Client: The target is a guanylate cyclase domain-containing protein from Streptomycetaceae.

Target sequence: MGAKSRYMSILVLDVERFGRRSDVTQEWVRGRLYELLHSALESAGIAWDACVVEDRGDGAILLIPANVPKEDLTDLFIDRLHAGLRNHDRHASDEARIRLRVSLHAGDVVQDTRGWSGSAINTACRLVNADPLREVLAAAERACLALIVSGPWHEAVVVPERGGLESAAYGEVHVRAKEVDETAWVYVPGYQRPPATDTERPANLPRGKKTTVRRGGLDRGFTFDGEVRSPG

Starting minibinder: SLAKFKADMADALEYIEVIINKYAESPVGIEAYYEEQLEESGGDAKKVAAATADFERKQAKSARRFQTLMGLGLEEVSQIIKDYLASQ

The predicted pose of the binder on its target:
Amino acid sequence: MGAKSRYMSILVLDVERFGRRSDVTQEWVRGRLYELLHSALESAGIAWDACVVEDRGDGAILLIPANVPKEDLTDLFIDRLHAGLRNHDRHASDEARIRLRVSLHAGDVVQDTRGWSGSAINTACRLVNADPLREVLAAAERACLALIVSGPWHEAVVVPERGGLESAAYGEVHVRAKEVDETAWVYVPGYQRPPATDTERPANLPRGKKTTVRRGGLDRGFTFDGEVRSPG
Amino acid sequence: SLAKFKADMADALEYIEVIINKYAESPVGIEAYYEEQLEESGGDAKKVAAATADFERKQAKSARRFQTLMGLGLEEVSQIIKDYLASQ
């Protein structure tokens, strides 16, 4: 029996449409993903060597020590990862673009001689694969990343707006799966709110696809009463 | 190419506009809540001090987030310029 539980934060990443790439491009994308991930963690003050990393081929699972503040994962790390992805995509062919689904959850995990397990890991994996998250990323044509957080995670850091988090930027979604039968919350960096999807929009209120994408940048994101100035 | 540079720059500036607009409303809402808390205080010194501390904390939080995101946006613009110059 000797296995003991440890409370950890769980980060899961999956690359959108990974398997549709050539084998050569898949290997290159994997390498770039790990470079971007490593850089974003270090830039957020999270030591790579402190994390347990499990490669999934088309993504990764990270177990992150509990002493890393959840808000640092949720705002600092996500912001750095998003910036790295935007830079990567400016130089990438369409096939080499990296668009990520990312999940954050926390809970008890168990380590034994075979590795790491626990229902919390299963929850994080189920969230990253949730249909609502896939649909939100697909609708966010200009995005590089869509984040889903569990209900407990949302309550712990987003609702109280820890760090620089803004709760209004998160949208409620419903995830129905074996072990996850709860509400979760989605955030898309670069958007005021996650874009509406067909399952979440009233059928009689369509917004043009290109207009919807640009509204996040123009209509919703920019209002000045006067001059445009830098802070100061 | 120049066409790529213009497209990349337009995209980066649009992203920066989203950041600016997001944080243009934050001070208004923070101030409105503060004024509401001052009215509810009835001049009670402890309640006024608590409301003022809350106001200052929220302003600092909003300012830090704005500075972080704007910093990343400006780094992106700088990199686009560097990449273009290197391609000449």

Consultant: Every structure and every verdict on binding here comes from a prediction, not a measurement.

Client: What happens with Asn21 to Val in the binder's first helix and Glu76 to Asp in its second?

Consultant: This mutant is expected to be a weaker binder. Asn21 only grazes the target's Gln192, whereas Glu76 forms salt bridges with its Arg86 and Arg90. Aspartate keeps the charge but may be too short to reach both. The mutant has no reliable placement, so its new contacts are unknown.

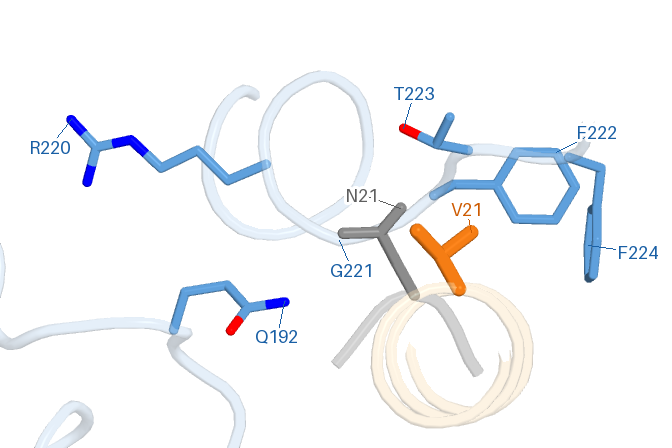
Asn21 to Val overlaid on the parent pose near target Gln192 and Phe222, with the old side chain gray, the new one orange and target residues blue. Dashes in these pictures mark polar contacts in a single prediction; the description keeps to bonds found in a majority of the models.

Client: And Arg65 to Leu with Glu76 to Asp, both in the second helix?

Consultant: Expect a much weaker binder, with no dependable pose. Arg65 pairs with target Asp79 and rests against target Asp75 and Gly164. Leucine cannot make that salt bridge, which may be why this pair fares worse than the previous one.

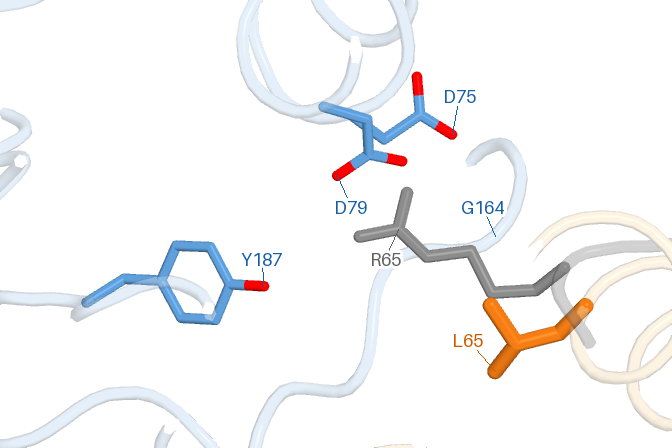
Arg65 to Leu overlaid on the parent pose, beside target Asp75, Asp79 and Gly164.

Client: What about Leu72 to Pro and Glu76 to Tyr?

Consultant: Binding is predicted to weaken, and the placement is uncertain. Leu72 lies against the target helix at Asp79, Arg80 and Ala83. Proline may distort the binder's helix, while tyrosine lacks the charge that attracts the two target arginines.

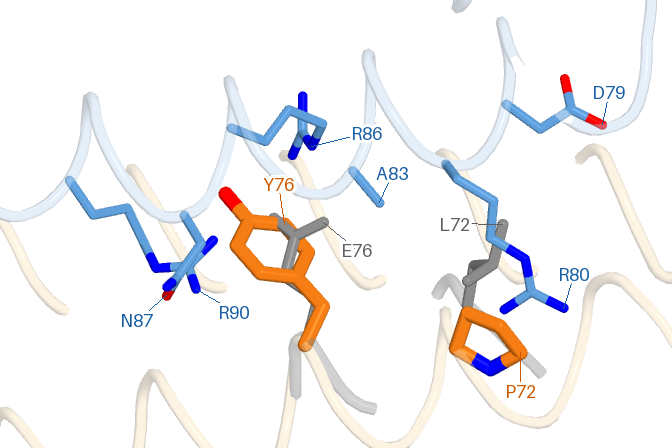
Leu72 to Pro and Glu76 to Tyr overlaid on the parent pose, facing target Ala83, Arg86 and Arg90.

Client: Ala12 to Leu, Leu69 to Glu and Leu72 to Val?

Consultant: Together they are expected to make a much weaker binder, without a clear pose. Ala12 only brushes target Arg86, but both original leucines lean on target Asp79. Glutamate could repel that acid, and the shorter valine could leave a gap.

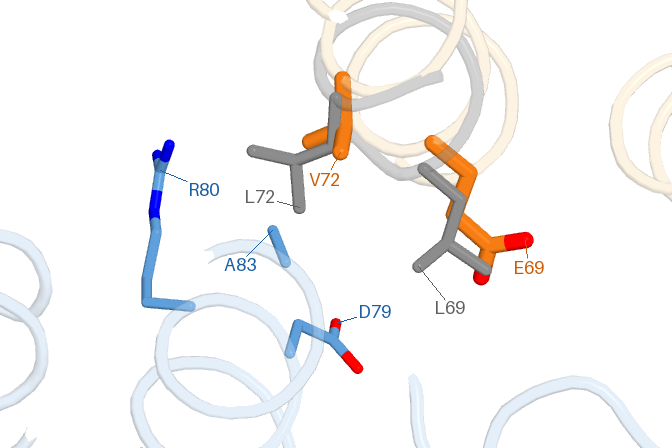
Leu72 to Val and Leu69 to Glu overlaid on the parent pose, with target Asp79, Arg80 and Ala83.

Client: How do Ala12 to Gln and Glu76 to Gln fare?

Consultant: A weaker binder is expected, and its contacts are unresolved. Glutamine resembles Glu76 in shape but cannot form its salt bridges, suggesting that charge matters. Added bulk at binder position 12 could also contribute.

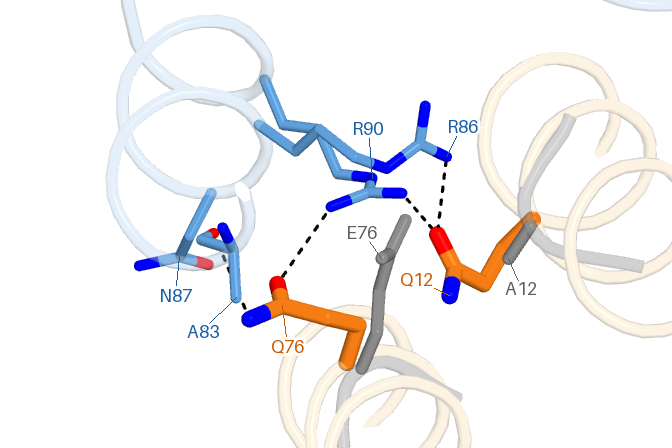
Glu76 to Gln and Ala12 to Gln near target Ala83, Arg86 and Arg90.

Client: Suppose Glu76 to Gln comes with Lys22 to Ser instead.

Consultant: That is expected to be a much weaker binder, again with no settled pose. Lys22, in the first helix, pairs with target Glu166. Removing charged partners from both helices at once may explain the larger drop.

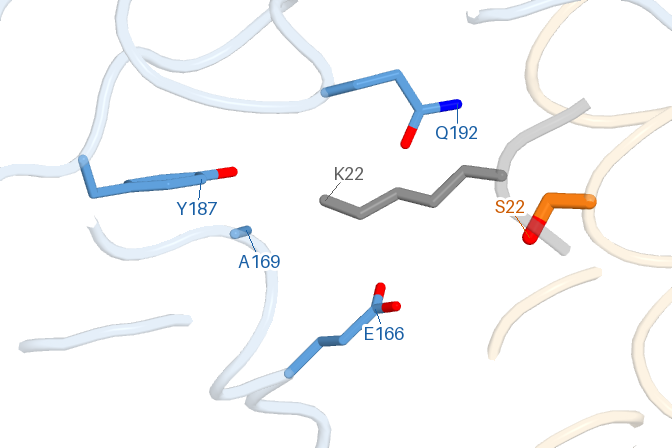
Lys22 to Ser overlaid on the parent pose, near target Glu166 and Gln192.

Client: What of Lys4 to Arg, Tyr15 to Thr and Arg65 to Glu?

Consultant: Predicted binding is much weaker, with no trustworthy placement. Lys4 hydrogen-bonds to the backbone of target Arg90, and Tyr15 to target His82. Threonine probably cannot match the tyrosine's reach, and Glu65 would face the like charge of target Asp79. Their separate effects are unknown.

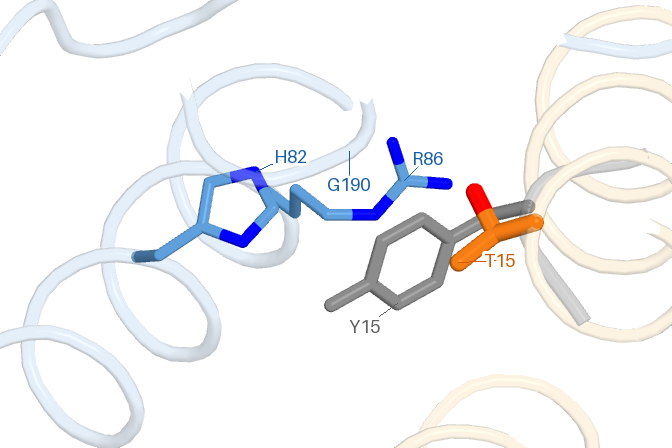
Tyr15 to Thr overlaid on the parent pose, among target His82, Arg86 and Gly190.

Client: And Lys22 to Tyr with Glu76 to Trp?

Consultant: This mutant is expected to be a much weaker binder. Neither aromatic can reproduce the salt bridges to target Glu166, Arg86 and Arg90, and no credible pose emerges to show compensating contacts.

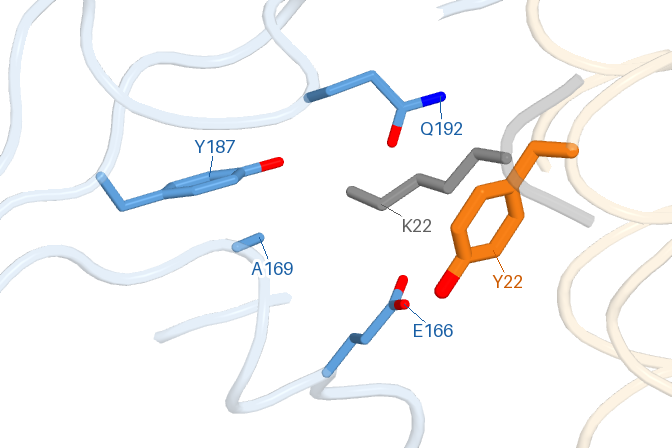
Lys22 to Tyr overlaid on the parent pose, near target Glu166 and Tyr187.

Client: What do Glu17 to Phe and Ala24 to Ser do in the first helix?

Consultant: They are expected to give a stronger binder, which replaces the start as the parent sequence. Neither position holds a steady target contact before or after, so direct contacts don't explain the gain. The binder shifts, and its Tyr23 and Arg65 gain hydrogen bonds to target Glu166 and the Gly164 backbone, respectively, while some second-helix packing is lost.

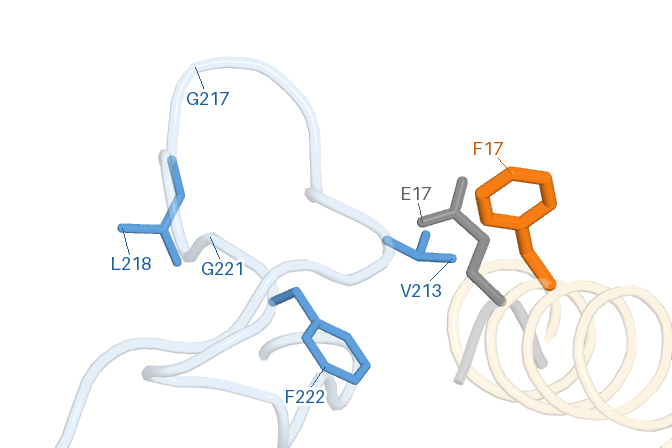
Glu17 to Phe with target Val213, Leu218 and Phe222.

Client: How about Tyr33 to Phe and Leu69 to Arg?

Consultant: Against the new parent sequence, expect a much weaker binder of uncertain placement. Tyr33 has no lasting target contact, and Leu69 now only skims target Asp79. Arginine might pair with that acid, but could instead crowd the site or repel target Arg80.

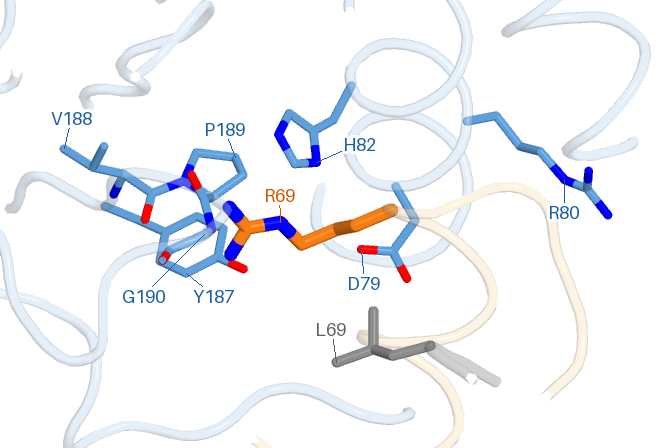
Leu69 to Arg overlaid on the parent pose, near target Asp79, Arg80 and His82.

Client: And Leu69 to Arg with Lys6 to Leu and Lys22 to Leu?

Consultant: This too is predicted to bind much more weakly, without a reliable pose. Lys6 makes no steady contact, while Leu22 cannot keep the salt bridge to target Glu166. The recurring Arg69 is a suspect, though it never appears alone.

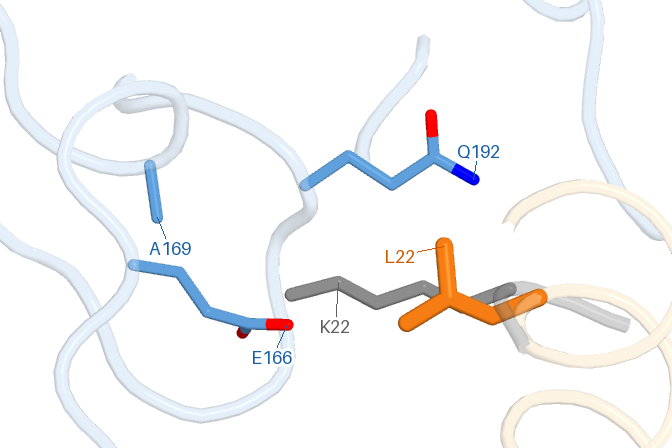
Lys22 to Leu overlaid on the parent pose, beside target Glu166, Ala169 and Gln192.

Client: What about Val18 to Tyr and Lys22 to Gln?

Consultant: A stronger binder is expected, and both replacements enter the parent sequence. Val18 hardly reaches target Gly190, whereas Tyr18 rests on target Arg142 in a shifted pose. Gln22 trades the salt bridge for hydrogen bonds to the target backbone at Gly190 and Gln192, and lies against Tyr191 and Gln192 in that loop. An amide can both donate and accept hydrogen bonds, which plausibly suits exposed backbone.

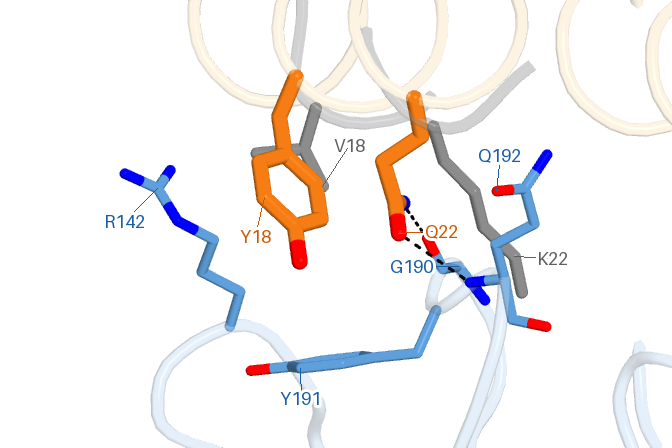
Lys22 to Gln and Val18 to Tyr near target Arg142, Gly190 and Gln192, with the old binder overlaid on the new pose.

Client: Tyr15 to Gln and Ile16 to Met?

Consultant: The pair is expected to make a much weaker binder, whose contacts are uncertain. Tyr15 lies against target Arg86, while Ile16 has no steady target partner. Losing the aromatic surface seems the likelier cause.

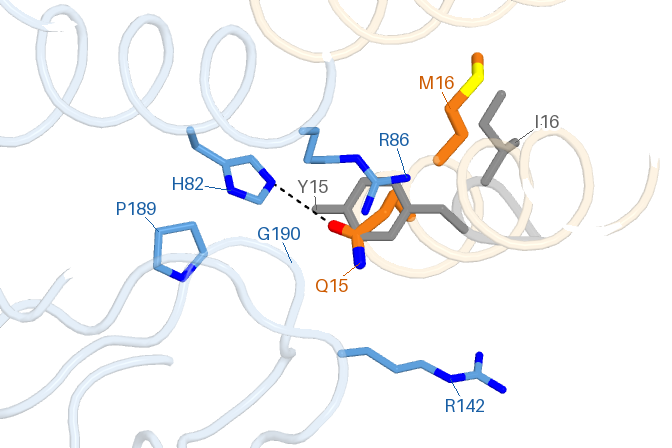
Tyr15 to Gln and Ile16 to Met with target His82, Arg86 and Gly190.

Client: What if Val28 to Lys joins those two replacements?

Consultant: Predicted binding remains much weaker than for the parent sequence. Gln15 still meets target Arg86 and Met16 stays unengaged, but Lys28 loses valine's nonpolar contact with target Leu218. The binder shifts, and its Glu14 and Tyr18 let go of target Arg142.

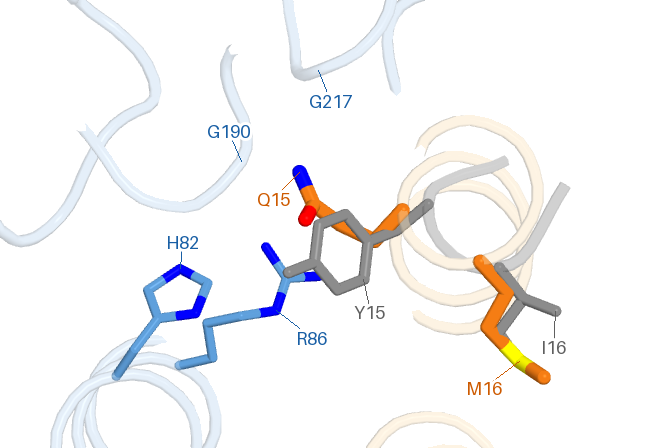
Tyr15 to Gln and Ile16 to Met near target His82 and Arg86, with the old binder overlaid on the new pose.

Client: How do Tyr18 to Val, Pro27 to Val and Thr68 to Ile fare?

Consultant: This mutant is expected to be a stronger binder and becomes the parent sequence. Position 18 leaves target Arg142, the restored valine settling on target Gly190 and Tyr191. Val27 loses proline's contacts with target Ala168 and Gln192, and position 68 goes from grazing target Asp79 to grazing its Leu76 and Arg80. As the binder moves, Tyr15 regains its hydrogen bond to target His82. Better seating may explain the gain, but no single replacement can take credit.

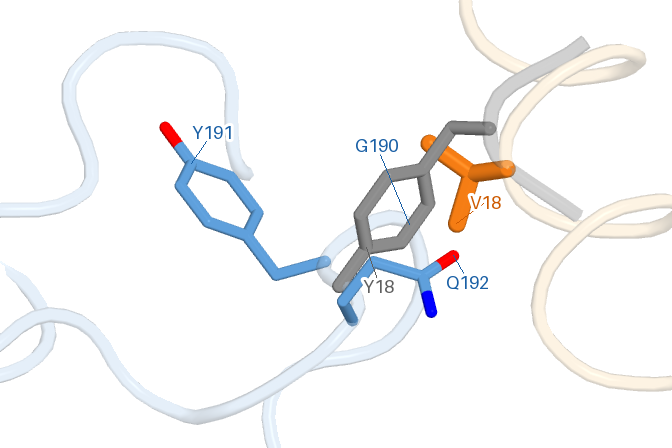
Tyr18 to Val beside target Gly190, Tyr191 and Gln192, with the old binder overlaid on the new pose.

Client: And Glu14 to Gln, Ile30 to Thr and Tyr33 to Trp?

Consultant: Expect a weaker binder. Gln14 sits more firmly against target Arg142 than glutamate does. However, Thr30 loses isoleucine's backbone hydrogen bond to target Gly163 and contact with Gly164, and Trp33 loses tyrosine's contact with target Arg162. Releasing that loop probably outweighs the gains.

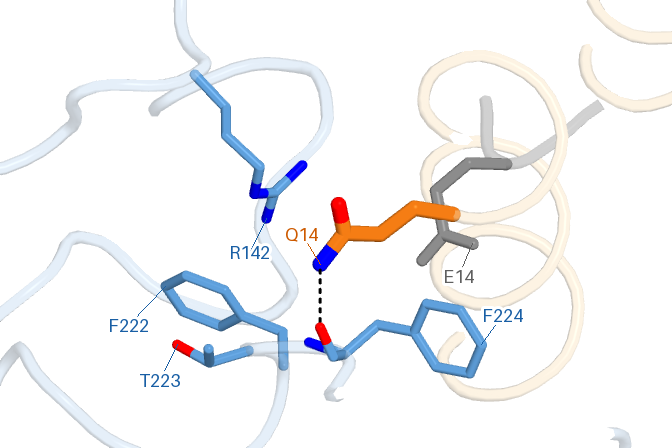
Glu14 to Gln with target Arg142 and Phe222.

Client: What happens with Leu72 to Lys and Glu76 to Lys?

Consultant: A much weaker binder is expected. It adopts a different pose, with Lys76 pairing with target Asp112 and Lys72 brushing target Arg114. At the original site, the lysines would probably repel the target arginines and put charge against its nonpolar Ala83.

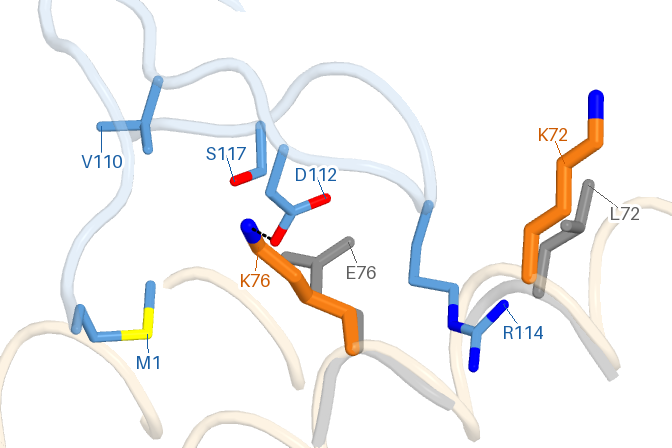
Glu76 to Lys and Leu72 to Lys near target Asp112 and Arg114, with the old binder overlaid on the new pose.

Client: And Glu25 to Asp with Glu76 to Phe?

Consultant: Binding is predicted to be much weaker. Glu25 hydrogen-bonds to target Gln192 and pairs with its Arg193, while the shorter Asp25 makes only glancing contacts. Phe76 lies against target Arg86, Asn87 and Arg90 without salt bridges. The binder's Asp8 and Asp83 now pair with Arg90, apparently without making up the losses.

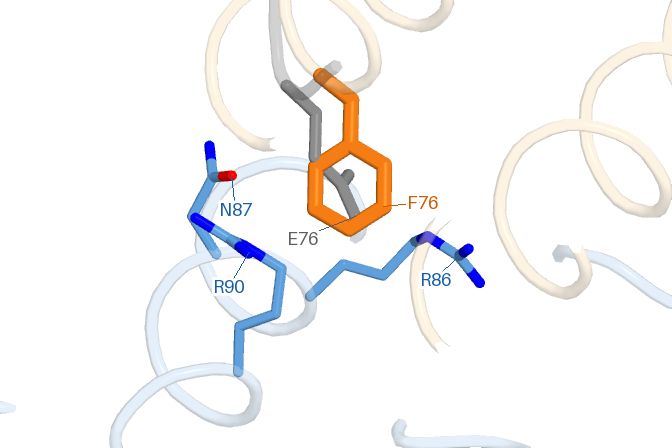
Glu76 to Phe against target Arg86, Asn87 and Arg90.

Client: Which design comes out best overall?

Consultant: The one carrying Glu17 to Phe, Lys22 to Gln, Ala24 to Ser, Pro27 to Val and Thr68 to Ile, with Val18 restored. It is expected to be a much stronger binder than the start.

Final sequence: SLAKFKADMADALEYIFVIINQYSESVVGIEAYYEEQLEESGGDAKKVAAATADFERKQAKSARRFQILMGLGLEEVSQIIKDYLASQ

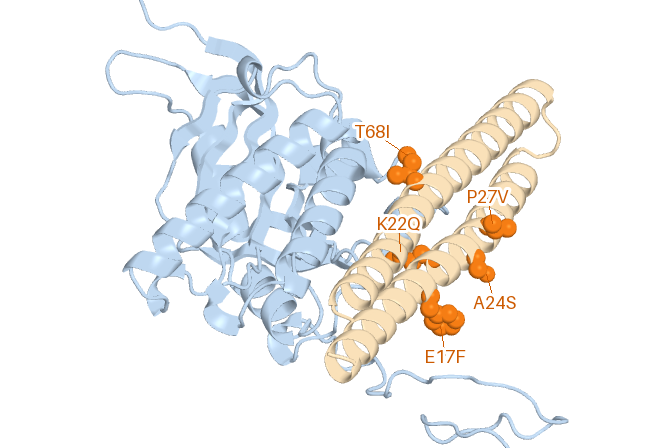
The final complex, with the target pale blue, the binder pale orange and side chains that differ from the start as orange spheres.

Client: So what does this target want from a binder?

Consultant: Along the target helix, the predictions favor complementary charges: binder Asp11 facing Arg86, Glu76 facing Arg86 and Arg90, and Arg65 facing Asp75 and Asp79. Between them, they favor leucines at binder positions 69 and 72, and a hydrogen-bonding aromatic, Tyr15, against target His82.

On the target loop from Gly190 to Arg193, they favor the binder's compact Val18, the amide of Gln22 and the long acid Glu25. The target loop around Arg162 is held by binder Ile30 and Tyr33, with basic Arg57 and Lys61 meeting target Glu161.

They argue against shortening, neutralizing or reversing the charge of Glu76, charging positions 69 or 72, and giving up Tyr15 or Arg65. Since every mutant combines replacements, these preferences remain inferences.